# Varying a minibinder against a MarR family regulator

The target is a DNA-binding MarR family transcriptional regulator from Micrococcales.

Target sequence: MPPREPDASSDPSATATTSIDPLSLEAQVCFGLALAARGVIGAYRPVLEPLGLTHPQYLVMLALWERGSVSNKELADLLGLDPGTATPLVQRLVRAGLVEKHRPHDERSVVIELTPEGRALRERAEHVPHVMVRRLGLEMAEVEQLRASMHRLITAAAQAGPPTEEELAALAGRAGGRRAAG

Starting minibinder: SVAERVPPAYREFRAAAGRFEGIADTLFVWAMFSPLPDFEELAEDIEEIGEEEGMEEERLEELREFLRAALEFARVLNEFMDEAEDRYLGRPS

Predicted complex (target, then binder):
Amino acid sequence: MPPREPDASSDPSATATTSIDPLSLEAQVCFGLALAARGVIGAYRPVLEPLGLTHPQYLVMLALWERGSVSNKELADLLGLDPGTATPLVQRLVRAGLVEKHRPHDERSVVIELTPEGRALRERAEHVPHVMVRRLGLEMAEVEQLRASMHRLITAAAQAGPPTEEELAALAGRAGGRRAAG
Amino acid sequence: SVAERVPPAYREFRAAAGRFEGIADTLFVWAMFSPLPDFEELAEDIEEIGEEEGMEEERLEELREFLRAALEFARVLNEFMDEAEDRYLGRPS
């Protein structure tokens, strides 16, 4: 028989009907996302090292394998980077012989293309997703579900409106009070 | 504790940004998610690009100071995140 006051707080008599205390770190979606992102990106490192790539360089290569060529601006936009950080990532790949930069008449407009070596690297990189899925112990259906969930969350976050005045008052400890008194 | 070291490291990182705020915004995100060696490489490459583009010595010194603060923030944050991960997974630290 559950306690007469089921409460998700630290009360020892509380039942786990909702399974998780909404204020626990485990319940915090943002905290879990940060740890998962960090952990998954870290797990790529030993897989990418034989290819001579860091994770952000791998993302650059993914964009180029998909598009063939991109401007520096397009690359920064695709990866959500400041142009000042996109440039050094590309420069590292130029030094590795994987990409080339072309600068037409516009000094700020750089086109980035794969070299033959960069194109050839794609064949080895095709192993990366399979190795990662195996290492993480995931099935392809699980990967698809995660992708869909991430898309829904990204969209929801972008569309979130501001809190209502009632919500803000409750958070400030003034539920039912007037704002001018606050 | 490591948690107590995060806010001052973050403040020094943002205070040192100055004219490099666009780079600082990106580096903040990468400090959260990238392995520390990848972050270190990016910081080295940013400095190298500044040198190759002929950045004035005073401005290059400002960039180096900013990158040092960014690296210290990333190191402290990485240690904090390692401890947070252990706690989340129920592992002793």

However plausible they look, the structures and binding effects described here are computed predictions, not measurements.

## Trial 1: p.Tyr88Arg

The starting design is the first incumbent, the one to beat. Does p.Tyr88Arg clear that bar? No, its predicted binding falls far short.

In the binder's fourth helix, Tyr88 rests against the target's Glu26, Phe31 and Leu35. Arginine only grazes Leu35, and binder Glu85 loses its salt bridge to target Arg38. Binder Met81 picks up contacts with the same Phe31 and Leu35, but this largely hydrophobic patch seems to suit a ring much better than a flexible, charged chain.

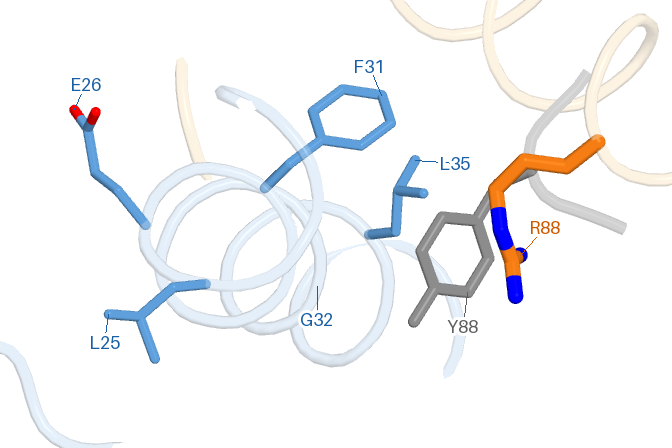
The p.Tyr88Arg change beside target Glu26, Phe31 and Leu35, with the old side chain gray, the new one orange and target residues blue. Only one of the repeated predictions is pictured each time, with dashes for its possible hydrogen bonds; some don't hold up in repeat predictions, and the text doesn't count them.

## Trial 2: p.Gly22Lys

Is p.Gly22Lys a gain, a loss or a wash? The prediction is a wash.

Gly22, in the binder's second helix, hardly reaches target Asp82. Lysine lies against that residue but forms no salt bridge despite the opposite charges, which may be why the added contact counts for little. Glycine stays.

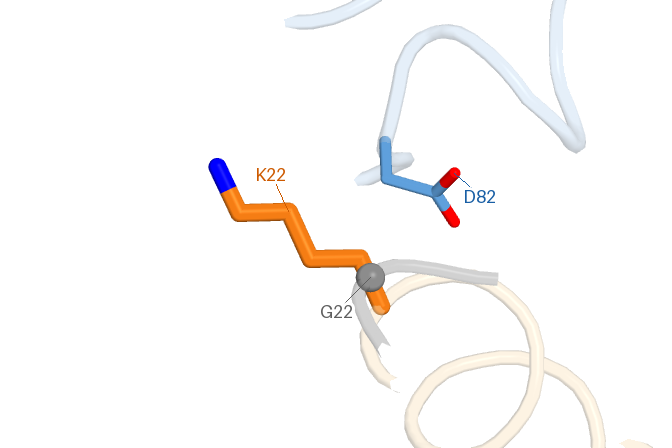
The p.Gly22Lys change next to target Asp82.

## Trial 3: p.Asp38Glu

Does p.Asp38Glu make binding tighter, looser or the same? About the same, as modelled.

Either acid at this position in the binder's third helix pairs with target Arg45. The longer glutamate trades contact with target Thr54 for a hydrogen bond to the backbone of neighbouring His55. Meanwhile, target Arg38 switches backbone partners and loses its salt bridges to binder Asp82 and Glu85. These exchanges apparently cancel, and the incumbent stands.

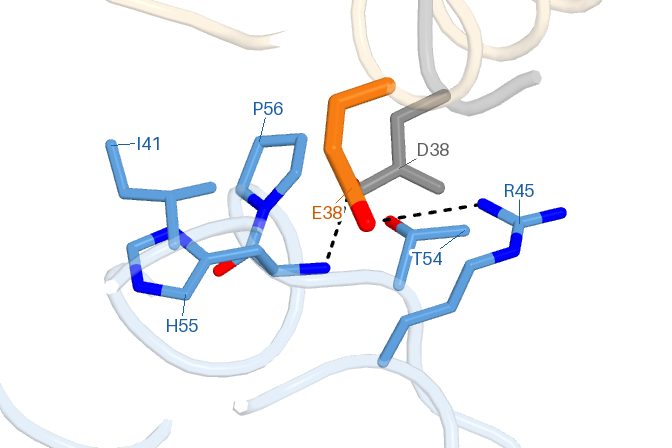
The p.Asp38Glu change near target Arg45, Thr54 and His55.

## Trial 4: p.Trp30Met

Is p.Trp30Met at least as good as the incumbent? Yes, it surpasses it in predicted binding and becomes the new incumbent.

Trp30, in the binder's second helix, touches target Pro56 and Leu81. Methionine keeps only the Pro56 contact, while binder Phe33 gains one with target Arg38. A slimmer, more flexible hydrophobic side chain may let the helix settle more comfortably, though the contacts alone do not establish that.

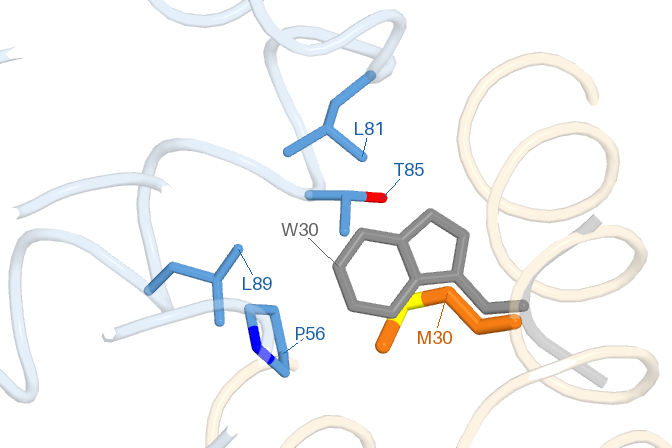
The p.Trp30Met change among target Pro56, Leu81, Thr85 and Leu89.

## Trial 5: p.Glu85Asp

A quick check on p.Glu85Asp: gain, loss or wash? A predicted loss, so glutamate stays.

Glu85, in the binder's fourth helix, forms a salt bridge with target Arg38, and so does aspartate. What disappears is the contact between binder Tyr88 and target Glu26. The shorter acid may force the helix to shift to reach its partner, but the contacts offer no firm explanation.

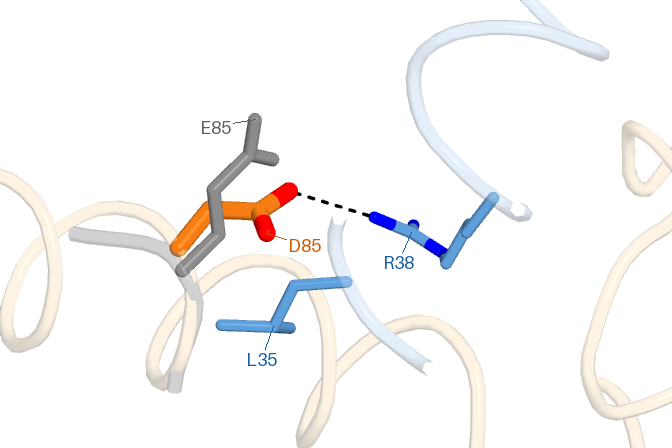
The p.Glu85Asp change beside target Leu35 and Arg38.

## Trial 6: p.Met81Phe

What is the verdict on p.Met81Phe: tighter, looser or the same? Computed binding is about the same.

From the binder's fourth helix, Met81 leans on target Arg38, and phenylalanine extends that contact to target Ala34 and Leu35. New hydrogen bonds involving backbone atoms appear elsewhere, but the salt bridges from binder Glu41 to target Arg92 and from binder Asp82 to target Arg38 vanish. The gains and losses seem to balance, and methionine remains.

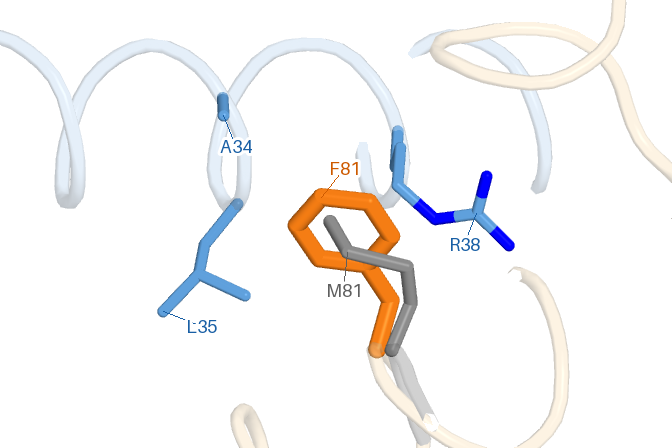
The p.Met81Phe change against target Ala34, Leu35 and Arg38.

## Trial 7: p.Phe33Tyr

Does p.Phe33Tyr measure up to the incumbent? Yes, it matches it in the prediction, without displacing it.

Phe33, in the binder's second helix, covers target Ala34, Ala37, Arg38 and Ile41. Tyrosine holds on to all but Ile41. Its hydroxyl finds no hydrogen bond on the target, so the extra polarity appears to buy nothing.

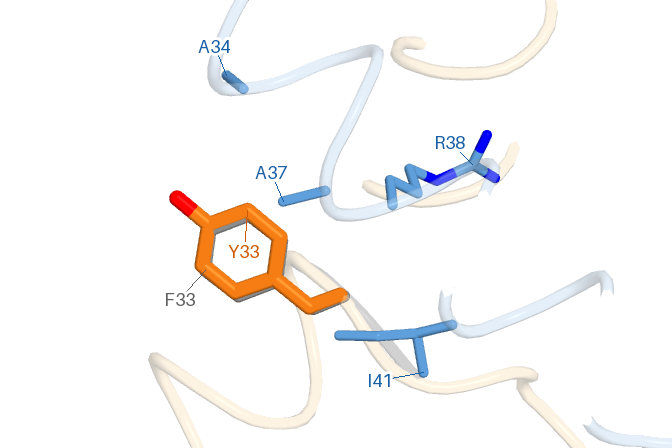
The p.Phe33Tyr change facing target Ala34, Ala37, Arg38 and Ile41.

## Trial 8: p.Tyr88Phe

Does p.Tyr88Phe come out as a gain, a loss or a wash? A wash, by computation.

Phenylalanine at binder position 88 meets target Glu26, Phe31 and Leu35 just as tyrosine does. Set beside the arginine result, this suggests that the ring does the useful work and the hydroxyl is dispensable. The incumbent keeps tyrosine.

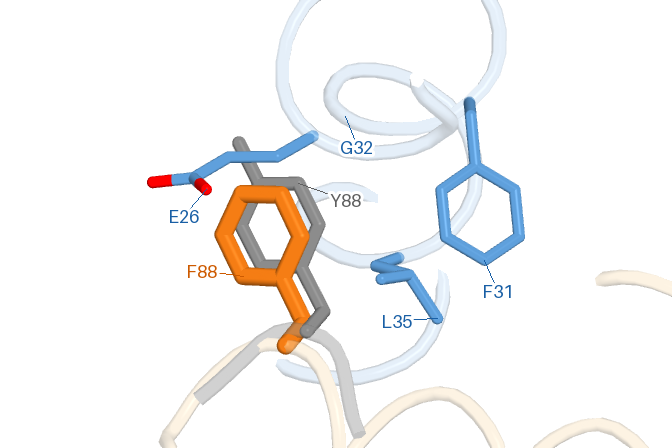
The p.Tyr88Phe change beside target Glu26, Phe31, Gly32 and Leu35.

## Trial 9: p.Asp82Asn

Tighter, looser or the same with p.Asp82Asn? Binding is expected to be about the same.

The binder's Asp82, in its fourth helix, makes a salt bridge to target Arg38, which neutral asparagine replaces with a hydrogen bond. The charge here seems optional, perhaps because binder Glu85 already supplies that arginine with an acid. The change is not kept.

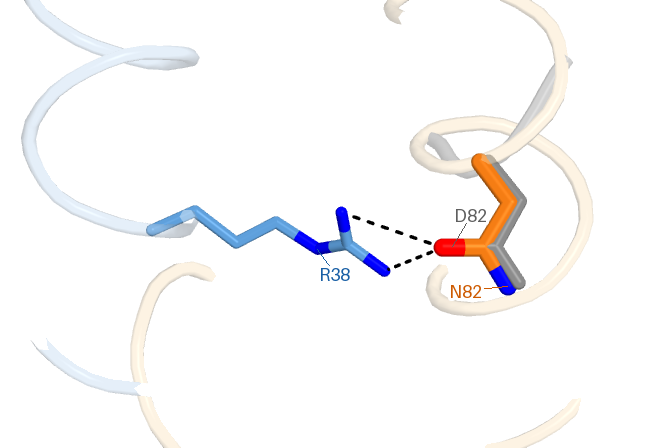
The p.Asp82Asn change next to target Arg38.

## Trial 10: p.Glu21Gln

Can p.Glu21Gln equal the incumbent? Yes, its predicted binding is level, and the incumbent stays.

Position 21 in the binder's second helix has no lasting contact with the target as either an acid or an amide, which fits the outcome. Farther off, binder Glu41 loses its salt bridge to target Arg92 at no evident cost.

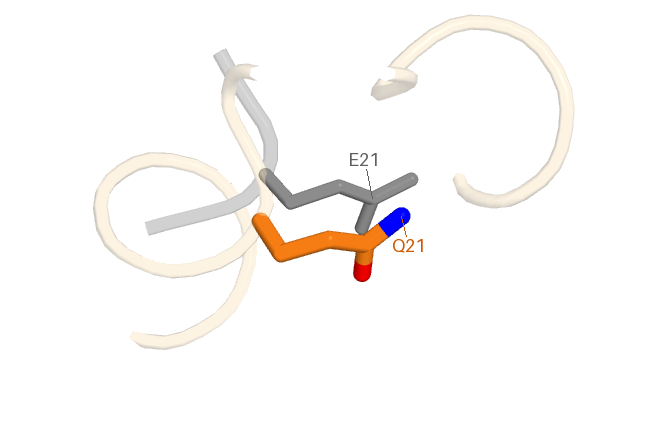
The p.Glu21Gln change, with no target residue near enough to draw.

## Trial 11: p.Phe33Leu

Gain, loss or wash for p.Phe33Leu? The modelled result is a wash.

Where the binder's phenylalanine sits snugly against target Ala34, Ala37, Arg38 and Ile41, the smaller leucine merely brushes them. The contacts do not explain why this costs nothing, but an aromatic ring is apparently not required here. The incumbent is unchanged.

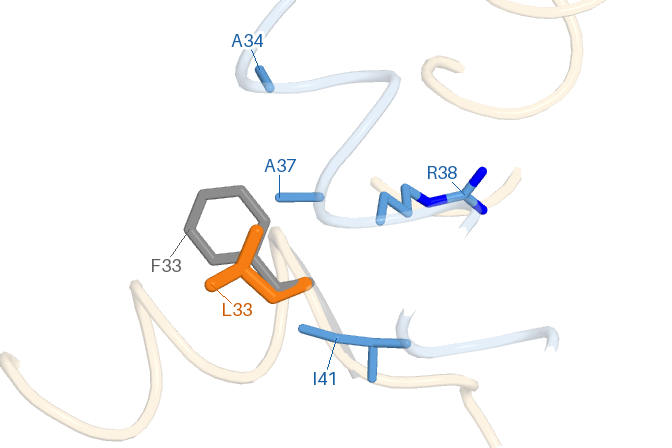
The p.Phe33Leu change facing target Ala34, Ala37, Arg38 and Ile41.

## Trial 12: p.Phe33Asp, p.Glu41Trp and p.Glu85Leu

Together, do p.Phe33Asp, p.Glu41Trp and p.Glu85Leu leave binding tighter, looser or the same? Looser, the prediction says, and none is carried forward.

Aspartate at binder position 33 brings a charge to a mostly nonpolar spot and scarcely meets the target. In the binder's third helix, Glu41 has a hydrogen bond to target Gln57 and a salt bridge to target Arg92, and tryptophan gives up both to lie against target Thr54. Binder Leu85 touches target Leu35 but cannot pair with target Arg38. Any of these could hurt, and the trial cannot separate them.

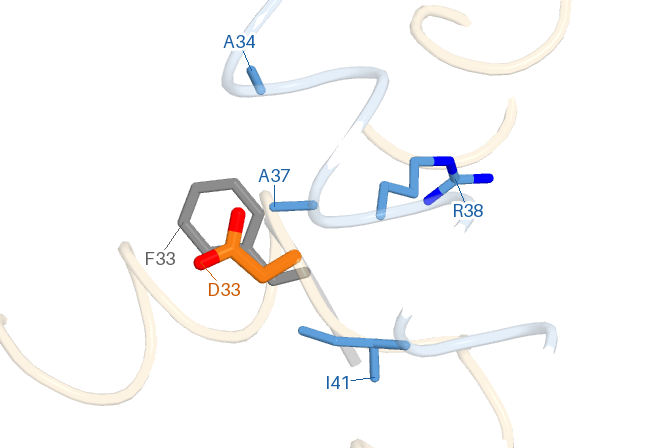
The p.Phe33Asp change near target Ala34, Ala37, Arg38 and Ile41.

## Trial 13: p.Thr26Asp

Does p.Thr26Asp reach the bar set by the incumbent? Yes, its computed binding exceeds it, and Asp26 joins Met30 in the new incumbent.

Thr26, in the binder's second helix, hydrogen bonds to the backbone of target Asp82 and touches target Thr85. Aspartate preserves both interactions, adds a hydrogen bond to Thr85 and reaches target Leu81. A carboxylate can accept hydrogen bonds through both oxygens, which probably suits this place where a target loop runs into a helix. Binder Tyr88 loses touch with target Glu26, so that contact does not look essential.

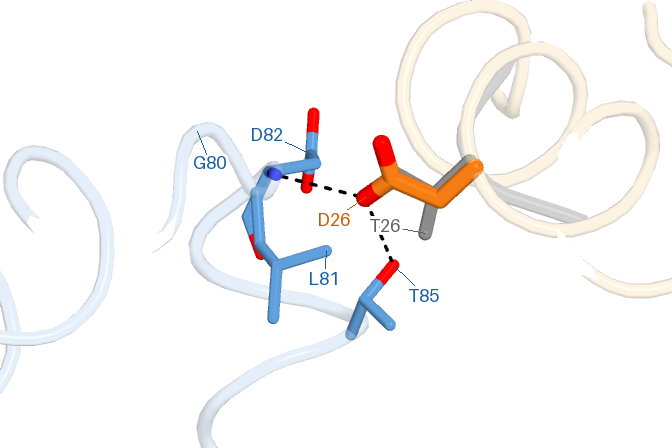
The p.Thr26Asp change beside target Gly80, Leu81, Asp82 and Thr85.

## Trial 14: p.Phe33Leu, p.Ser34Ile and p.Ile49Val

Do p.Phe33Leu, p.Ser34Ile and p.Ile49Val add up to a gain, a loss or a wash? A predicted gain, and all three pass into the incumbent.

Binder Leu33 settles on target Ala37 and Ile41, where phenylalanine covers target Ala34, Ala37 and Arg38. In the binder loop that follows, Ser34 only skims target Ile41, whereas isoleucine presses against target Pro56. Val49, in the binder's third helix, retains isoleucine's contacts with target Thr87, Pro88 and Gln91, and binder Asp45 gains close contact with target Arg92.

The new hydrophobic contact from binder Ile34 is a tempting explanation, given that p.Phe33Leu alone is neutral in trial 11. No variant isolates it, however, so the credit belongs to the set.

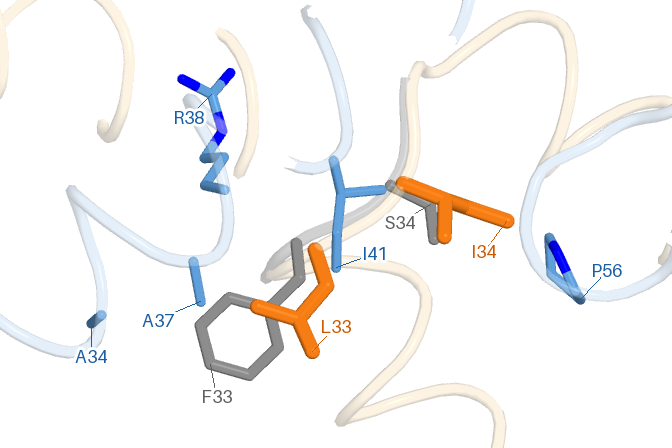
The p.Phe33Leu and p.Ser34Ile changes near target Ala37, Ile41 and Pro56.

## Trial 15: p.Ile23Leu, p.Met32Trp and p.Ile46Val

Is binding tighter, looser or the same with p.Ile23Leu, p.Met32Trp and p.Ile46Val? Much the same, as predicted, so the incumbent holds.

In the binder's second helix, position 23 moves its contact from target Gly84 to Thr85. Binder Met32 hardly meets target Arg38, while tryptophan spreads over target Ala34, Ala37 and Arg38 and hydrogen bonds to the arginine through its backbone. Position 46, in the binder's third helix, stays on target Pro88. The broader contact brings no net benefit, though opposing effects could be hidden within the set.

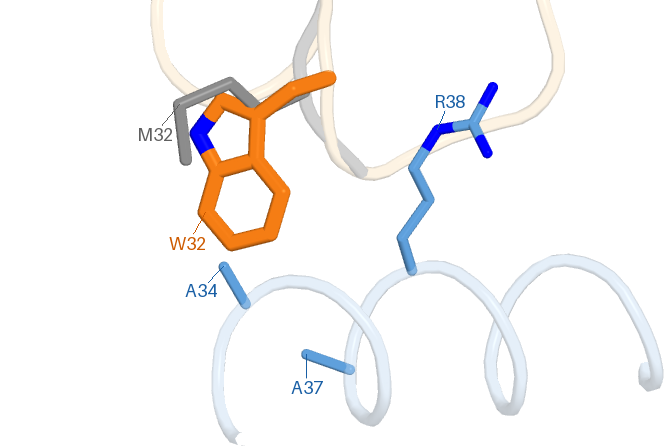
The p.Met32Trp change against target Ala34, Ala37 and Arg38.

## Trial 16: p.Asp82Glu

Does p.Asp82Glu keep pace with the incumbent? Yes, it ties in modelled binding, and aspartate stays.

Lengthening the acid at binder position 82 breaks its salt bridge to target Arg38 and leaves it without a stable partner on the target. Binder Asp45 also sits less closely against target Arg92. As with asparagine, the result suggests that the bridge from position 82 contributes little.

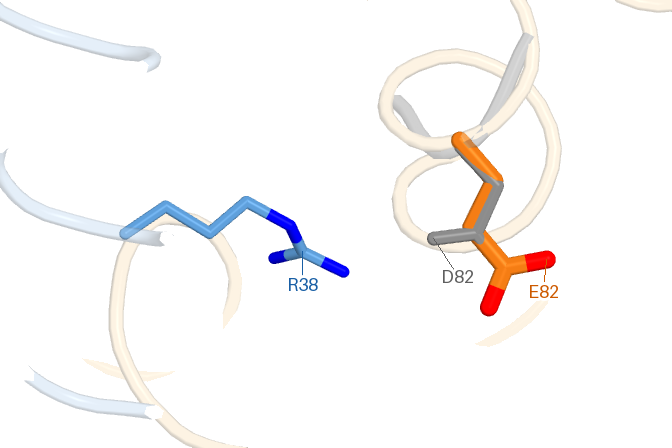
The p.Asp82Glu change near target Arg38.

## Trial 17: p.Pro37Asp, p.Met81Gln and p.Tyr88Phe

Is the combination of p.Pro37Asp, p.Met81Gln and p.Tyr88Phe a gain, a loss or a wash? It is a computed wash and is not adopted.

Pro37, in the binder's third helix, rests on target Arg45, and aspartate turns that contact into a salt bridge. Binder Gln81 lies along target Arg38 as methionine does and adds a hydrogen bond. Binder Phe88 keeps target Phe31, Gly32 and Leu35 but lets go of Glu26. Elsewhere, binder Glu52 loses its bridge to target Arg95, and binder Asp45 eases off target Arg92. The new polar bonds may only repay those losses and the cost of shedding water.

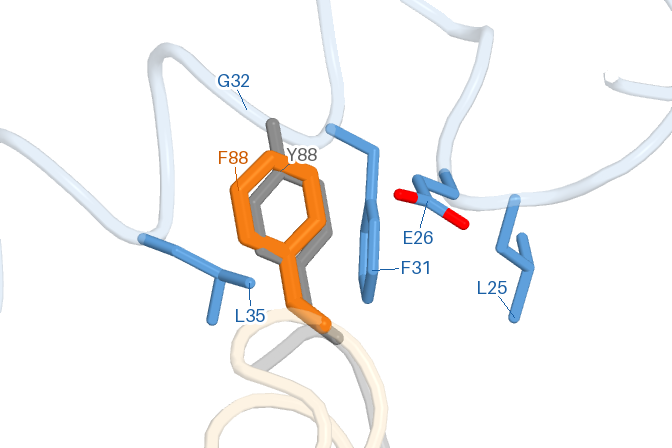
The p.Tyr88Phe change among target Glu26, Phe31, Gly32 and Leu35.

## What this target wants from a binder

The best design overall comes from trial 14 and carries p.Thr26Asp, p.Trp30Met, p.Phe33Leu, p.Ser34Ile and p.Ile49Val. Its predicted binding is far better than the starting design's, and its interface is modelled with confidence.

Final sequence: SVAERVPPAYREFRAAAGRFEGIADDLFVMAMLIPLPDFEELAEDIEEVGEEEGMEEERLEELREFLRAALEFARVLNEFMDEAEDRYLGRPS

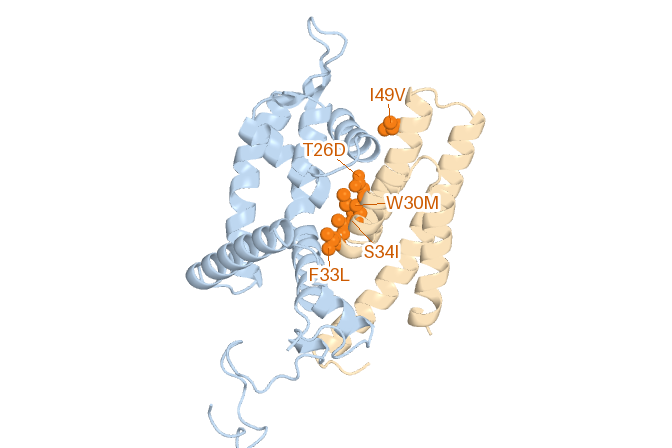
The whole final complex, with the target pale blue, the binder pale orange and side chains that differ from the start as orange spheres.

In the binder's second helix, the predictions favor aspartate at 26, bonding to target Thr85 and the backbone of target Asp82, and methionine over tryptophan at 30, against target Pro56. Each is supported by a single change. Binder position 33 accepts phenylalanine, tyrosine or leucine, while Leu33, Ile34 and Val49 are favored as a group.

In the binder's fourth helix, they favor an aromatic ring at 88 over target Phe31 and Leu35, and glutamate at 85 facing target Arg38. Binder positions 81 and 82 are more forgiving.

The binder's third helix sets Asp38, Glu41, Asp45, Glu48 and Glu52 opposite the target's Arg45, Arg92 and Arg95, with binder Leu42, Ile46 and Val49 around target Pro88 and Leu89. This pairing of acids with arginines around a hydrophobic patch rests mainly on the modelled structure, since few of these positions are varied alone.

The predictions argue against arginine at binder position 88, against the shorter acid at 85, and against combining a charge at 33 with hydrophobic replacements for the acids at 41 and 85. They also give little reason to add bulk simply to touch more of the target, as larger side chains repeatedly make new contacts without improving predicted binding.